The nanobody covered a surface of long loops and adjoining strands on a DUF695 domain-containing protein from Xanthocytophaga. Every structure and binding call here came from prediction, and none from measurement.

Target: MNAHLFKTTKGLLLPNAFRWFVGQNLVSFEPWHFCSQLDEFTFATQRFQLENPAKRELITILRRHDRDDFAGFEIKDNQICENVIYYHPSFHNTQWNIICGEYKNLFAFVQKVVLPDMEEWTSTENAEEYFND

Starting nanobody: QVQLQESGGGLVQAGGSLRLSCTASGRTISDFAMGWFRQAPGKEREFVATVHGRTGFTDYADSVKGRFTISRDNAKNTVYLQMNSLKPEDTAVYYCAARDIQSTPSRRGEIYWGQGTQVTVSS

Modelled complex:
Amino acid sequence: MNAHLFKTTKGLLLPNAFRWFVGQNLVSFEPWHFCSQLDEFTFATQRFQLENPAKRELITILRRHDRDDFAGFEIKDNQICENVIYYHPSFHNTQWNIICGEYKNLFAFVQKVVLPDMEEWTSTENAEEYFND
Amino acid sequence: QVQLQESGGGLVQAGGSLRLSCTASGRTISDFAMGWFRQAPGKEREFVATVHGRTGFTDYADSVKGRFTISRDNAKNTVYLQMNSLKPEDTAVYYCAARDIQSTPSRRGEIYWGQGTQVTVSS
Repeated sequence: MNAHLFKTTKGLLLPNAFRWFVGQNLVSFEPWHFCSQLDEFTFATQRFQLENPAKRELITILRRHDRDDFAGFEIKDNQICENVIYYHPSFHNTQWNIICGEYKNLFAFVQKVVLPDMEEWTSTENAEEYFND
Repeated sequence: QVQLQESGGGLVQAGGSLRLSCTASGRTISDFAMGWFRQAPGKEREFVATVHGRTGFTDYADSVKGRFTISRDNAKNTVYLQMNSLKPEDTAVYYCAARDIQSTPSRRGEIYWGQGTQVTVSS
């Protein structure tokens, strides 16, 4: 089902932790969501490149849907690394650093950012109302 | 709306230290990426330091790394810039800034600025 997320069209392999999450369909941690296609967040990756003067590269694989908060794996030497960059594009021509945090791997990001954000939402959102279709 | 008030600027000899403060009112600093910028006469405003209100992530301009430290005190709703080993090149008006990290799609990108405080480093 989600094996299309394991490798980029150029053959770069995503980190194993990410492949385990998406392979089990563990992709929704409201308000955070994994991409359903590897190119889904290309616009955010492009904003990162424009607004990040350090010329770092990444592939964006997570978004918080209620904001322009994104997370991606760093790319170094044409390889997708395990470290995660959490960022918020400003959409301005400022010299402000858009990086919100850096994490050694996906589990660290999930533990330090995703789960706390989800926990905060459980204190303000009733599951029956929020997920009721 | 957030209002920012800087303090702590002044005249200091090269090699000295100074601590700037920025107190926010109207909203908590944990809702923002807080930052310091500076502008010397005849130059463009440049980034100095930032601290993220939720994550605590800090970053600095290369020209101040190792000399300046940004910190925060949530109880006082205040951000600090500790400036050590000051050089004449650090002479500028220093501005506190807040970038909203809890923006909605209709209110993204808003940046709030203080009025600035003068720092003068004599040789």

Numbering runs sequentially along each chain, without antibody conventions. At the start, the target's W96 sat among binder framework and CDR side chains. CDR2 lay along the target's C100–E102 strand, while CDR3 reached the loops carrying R67 and H88–H92. Each design was made from, and compared with, the best so far, called the reference.

## Design 1: F57Y and I101T

Under F57Y and I101T, predicted affinity moved upward. In CDR2, tyrosine kept phenylalanine's packing on the target's I99–E102 and added a hydrogen bond to E102, a natural partner for its hydroxyl. CDR3 position 101 only grazed the target either way. The new bond is a plausible cause, though neither swap was tested alone. Both were carried forward.

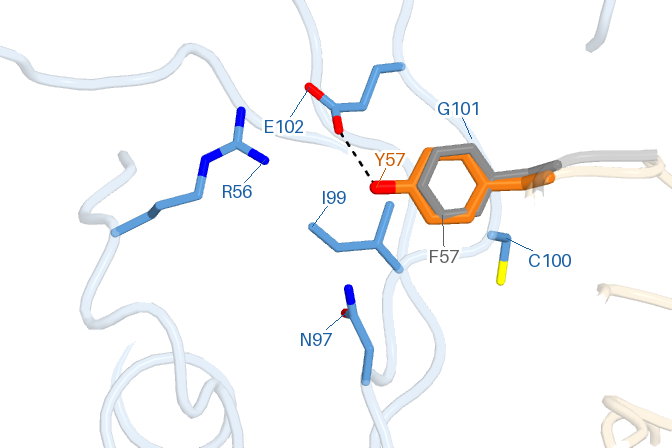
F57Y beside target I99–E102, with the old side chain gray, the new one orange and target residues blue. Here and below, any dashes link polar atoms that lie close in one sampled model; the description keeps to bonds found in a majority of the models.

## Design 2: A33I and D100E

With A33I and D100E, the modelled hold loosened sharply. A33 in CDR1 had packed on target W96, while D100 in CDR3 merely brushed target H88. Isoleucine may have crowded the tryptophan, but no reliable pose emerged to show it.

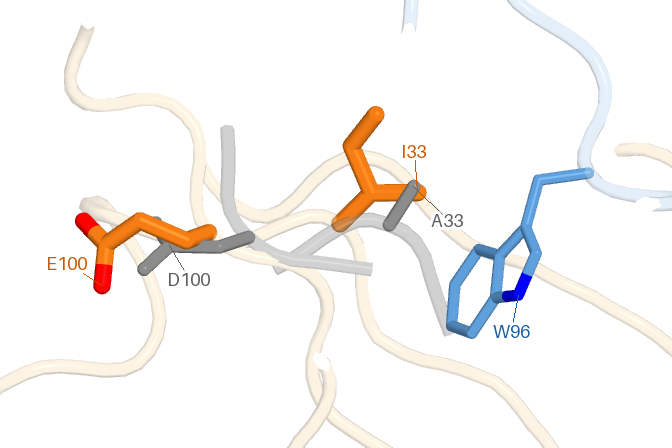
A33I and D100E, with target W96.

## Design 3: Y57R and S103Y

The Y57R and S103Y variant was dropped, predicted to bind far worse. It gave up the ring on the target strand and the small CDR3 serine that hydrogen-bonded to target H88 and, through its backbone, D68. The complex could not be modelled confidently, and either swap could be responsible.

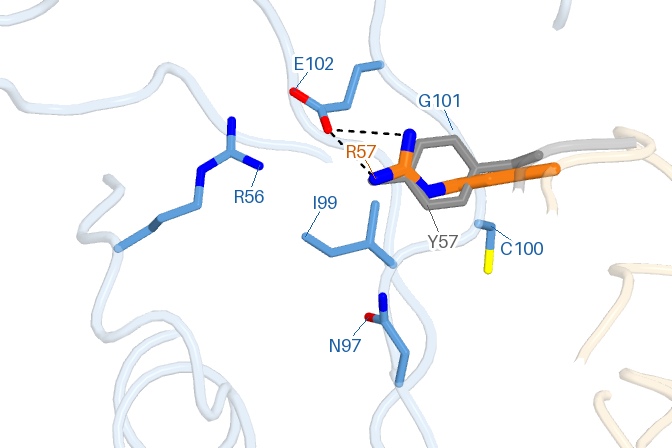
Y57R near target R56 and I99–E102.

## Design 4: Y57L

For Y57L, we'd expect binding far weaker than the reference's. This swap alone left no dependable pose. Leucine is hydrophobic but has neither a flat face for the target's I99–E102 nor a donor for E102, suggesting that hydrophobicity was not enough here.

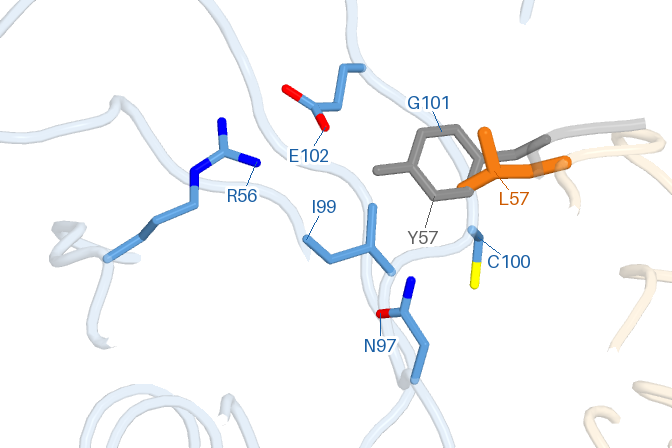
Y57L against target I99–E102.

## Design 5: Y57K and R108Y

Under Y57K and R108Y, computed affinity fell steeply. Lysine might have paired with target E102, but it removed the ring. In CDR3, tyrosine replaced an arginine that salt-bridged target D68 and packed on F91. With the pose uncertain, the two effects could not be separated.

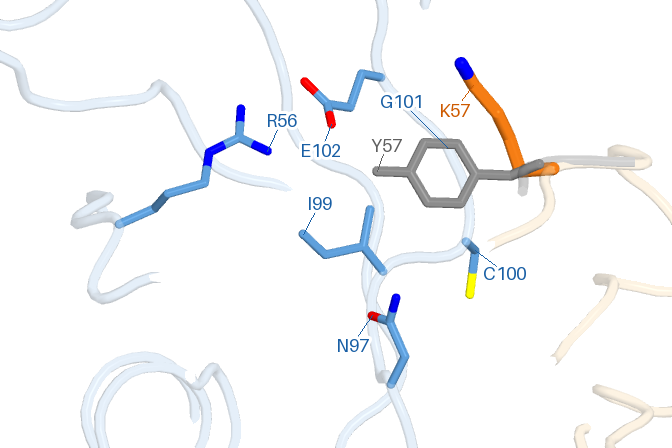
Y57K near target N97 and I99–E102.

## Design 6: A97I

With A97I, the predicted grip loosened. At the base of CDR3, isoleucine packed on target W96 as alanine had, but the binder's framework F47 lost contact with target Q95 and W96. The extra bulk probably disturbed how the tryptophan was seated.

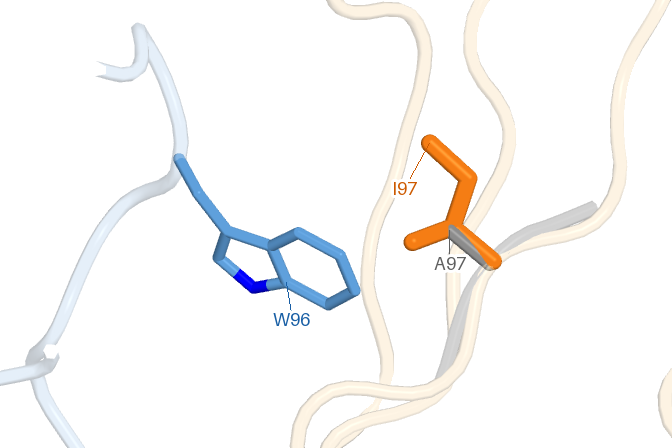
A97I next to target W96.

## Design 7: A97P and S103R

The A97P and S103R variant was set aside, with much poorer predicted binding. Proline constrained the backbone beside target W96, and a long arginine replaced the serine bonded to target D68 and H88. Either could have upset CDR3, but no convincing pose was found.

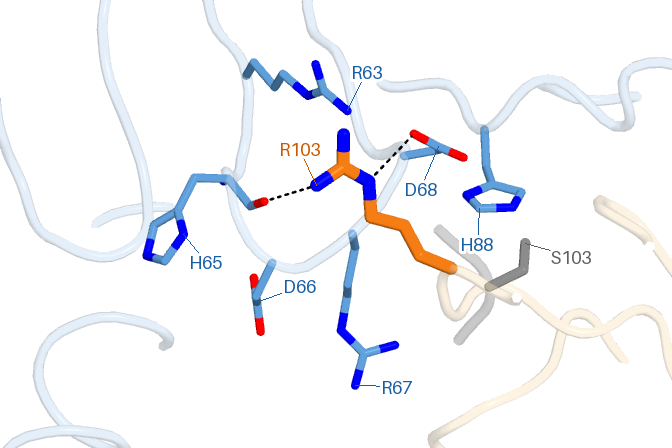
S103R near target H65–D68 and H88.

## Design 8: A33Y and P105N

For A33Y and P105N, expected binding was far below the reference's. Tyrosine reached beyond target W96 to N97 and I98, and hydrogen-bonded to the I98 and I99 backbone. However, binder F47 lost its packing on W96 and T50 its hydrogen bond to it. In CDR3, asparagine also gave up proline's packing on target D68. The new contacts may have cost more valuable ones.

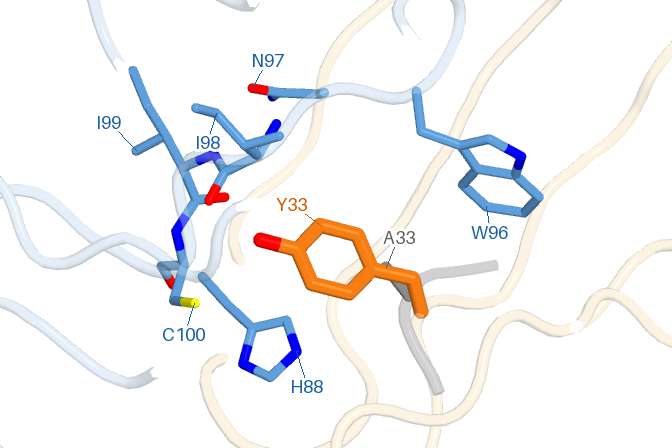
A33Y beside target W96–C100.

## Design 9: R108P

Under R108P, modelled affinity rose. Arginine's salt bridge to target D68 and packing on F91 disappeared, and proline made no lasting contact in this model, so the contacts don't explain the gain. Proline may have steadied CDR3 in a suitable shape. The swap joined the reference.

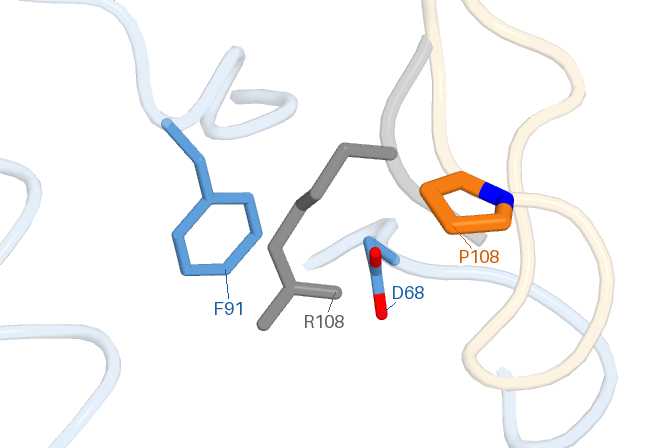
R108P with target D68 and F91.

## Design 10: T55Y

With T55Y, the computed hold slackened greatly. This CDR2 threonine had packed on target C100 and hydrogen-bonded to its backbone. Tyrosine reached instead to target Y86, V113 and D117, while binder F47 came off target W96 and I111 off H92. A short polar side chain apparently suited the strand better.

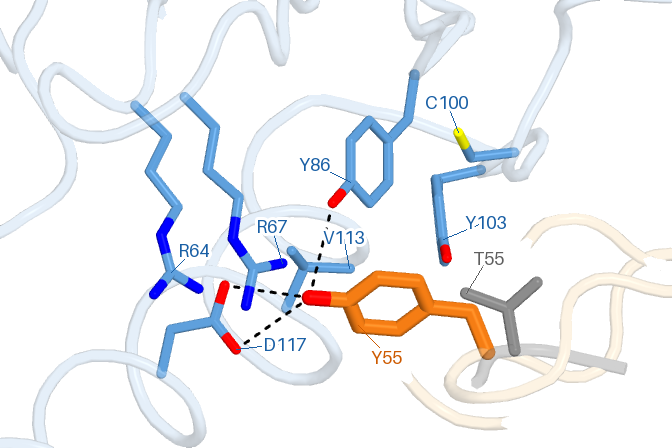
T55Y among target Y86, C100, V113 and D117.

## Design 11: R54T

The R54T variant was discarded, predicted to bind worse. The CDR2 arginine had salt-bridged target D117 and E120, despite lying near the like-charged R67. Threonine made no steady contact, and binder Q102 lost its hydrogen bond to R67. The acidic partners seem to have outweighed the repulsion.

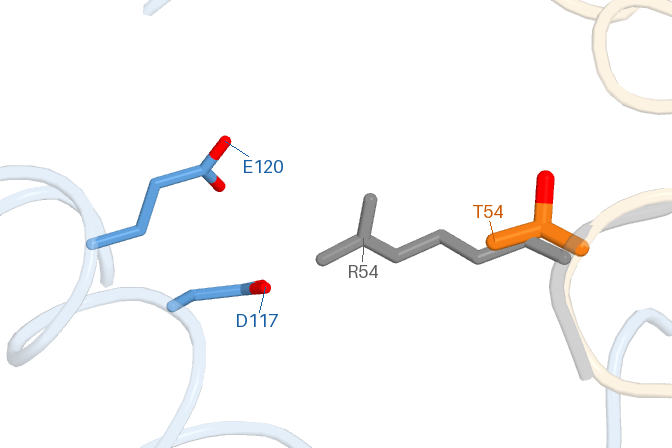
R54T with target D117 and E120.

## Design 12: Y57W and G109R

For Y57W and G109R, we'd expect weaker binding than the reference's. Tryptophan kept the hydrogen bond to target E102, but its packing shifted toward N97, where binder D59 lost its own packing. In CDR3, glycine had barely reached target H92, whereas arginine salt-bridged D68 and engaged P89–H92. The added contacts don't explain the decline, and neither swap was isolated.

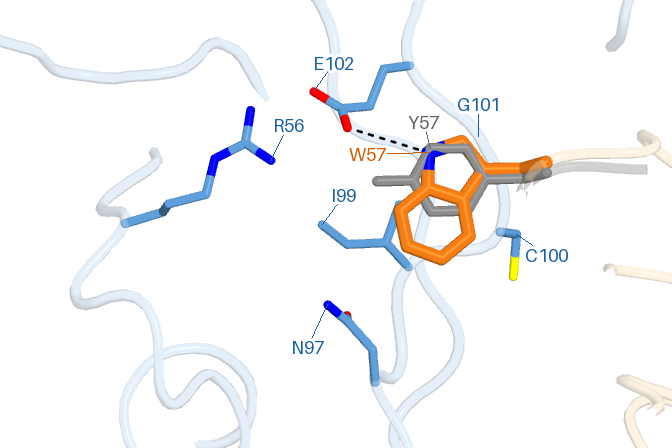
Y57W beside target N97 and I99–E102.

## Design 13: S103N

Under S103N, predicted affinity went down. Asparagine still hydrogen-bonded to target D68 and H88, but serine's backbone-to-backbone pairing with D68 was gone. The larger side chain may have held CDR3 away from that loop.

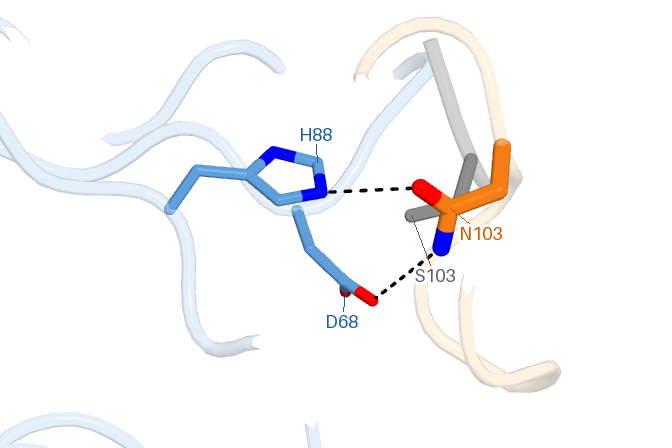
S103N with target D68 and H88.

## Design 14: S106G and G109S

With S106G and G109S, the modelled hold tightened. In CDR3, position 106 went from no stable contact to a backbone hydrogen bond with target D68, perhaps allowed by glycine's flexibility. S109 packed on target S90, paired with its backbone, and bonded through its own backbone to H92. Although binder S103 lost its bond to target H88, the pair was carried forward, with the credit shared.

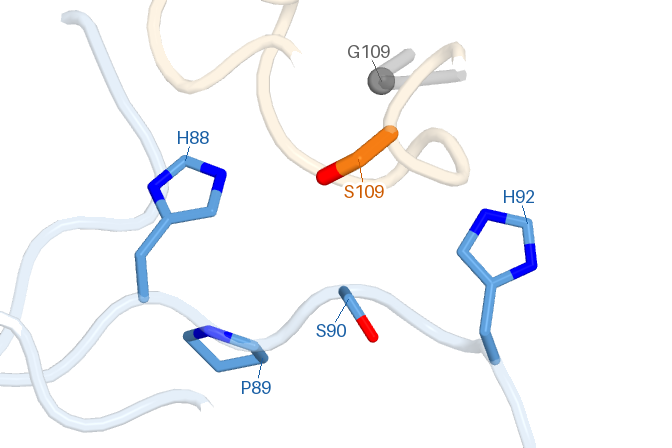
G109S beside target H88–S90 and H92.

## Design 15: G106S and R107K

The G106S and R107K variant was not kept, as predicted binding worsened. Restoring serine removed the backbone bond to target D68, and lysine lost arginine's faint contact with D68 and F91. Binder Q102 and P105 also left the target's D66–R67 region. This fits a role for glycine, though lysine may have contributed.

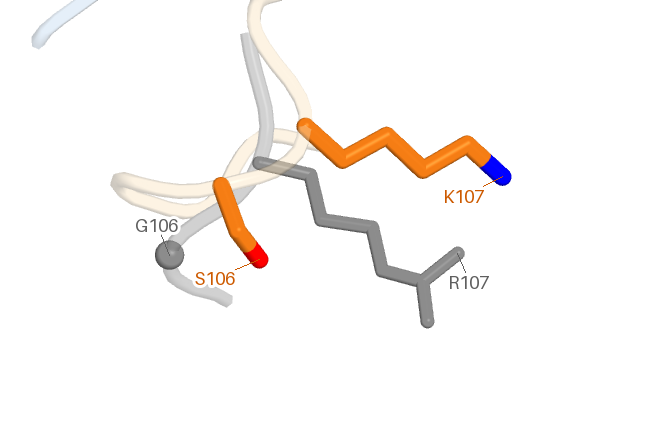
G106S and R107K, with the old binder laid onto the new pose and no target residue close enough to draw.

## Design 16: T55L and I111H

For T55L and I111H, expected binding was much weaker than the reference's. Leucine kept threonine's packing on target Y86 but lost C100, including the backbone hydrogen bond. In CDR3, histidine kept isoleucine's contact with target H92 but not W96, which binder F47 and T50 also released. Both swaps may have done harm.

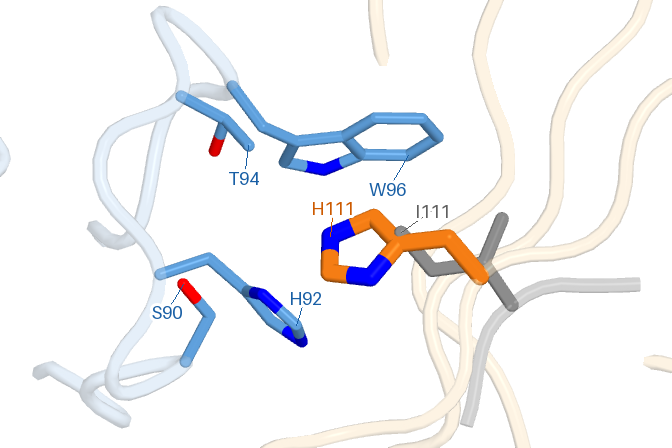
I111H near target S90, H92 and W96.

## What this target wants

Design 14 was the best overall, carrying F57Y, I101T, S106G, R108P and G109S. It had a confidently modelled interface and was predicted to bind far better than the starting nanobody.

Final nanobody: QVQLQESGGGLVQAGGSLRLSCTASGRTISDFAMGWFRQAPGKEREFVATVHGRTGYTDYADSVKGRFTISRDNAKNTVYLQMNSLKPEDTAVYYCAARDTQSTPGRPSEIYWGQGTQVTVSS

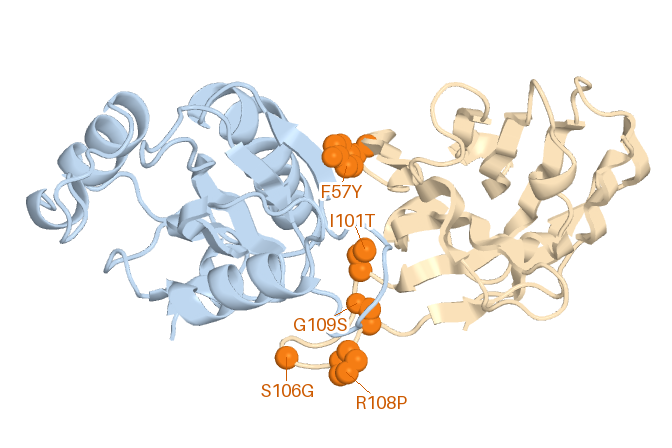
The whole final complex, with the target pale blue, the binder pale orange and side chains changed from the start as orange spheres.

The predictions favor a snug pocket for target W96, lined by binder A33, F37, F47, T50, A97, R99 and I111, with the alanines left small. Along the target strand, they favor threonine at binder position 55 for the C100 backbone, and tyrosine at 57 to lie flat and reach E102. Arginine was preferred to threonine at 54, although its salt bridges were absent from the final model.

In CDR3, they favor compact residues: S103, G106 and S109 for backbone bonding to the target's loops, and P108, which finally packed on target F91. Avoid crowding W96, removing the ring at 57, or enlarging 55 and 103. Larger side chains that found new contacts repeatedly came with weaker predicted binding.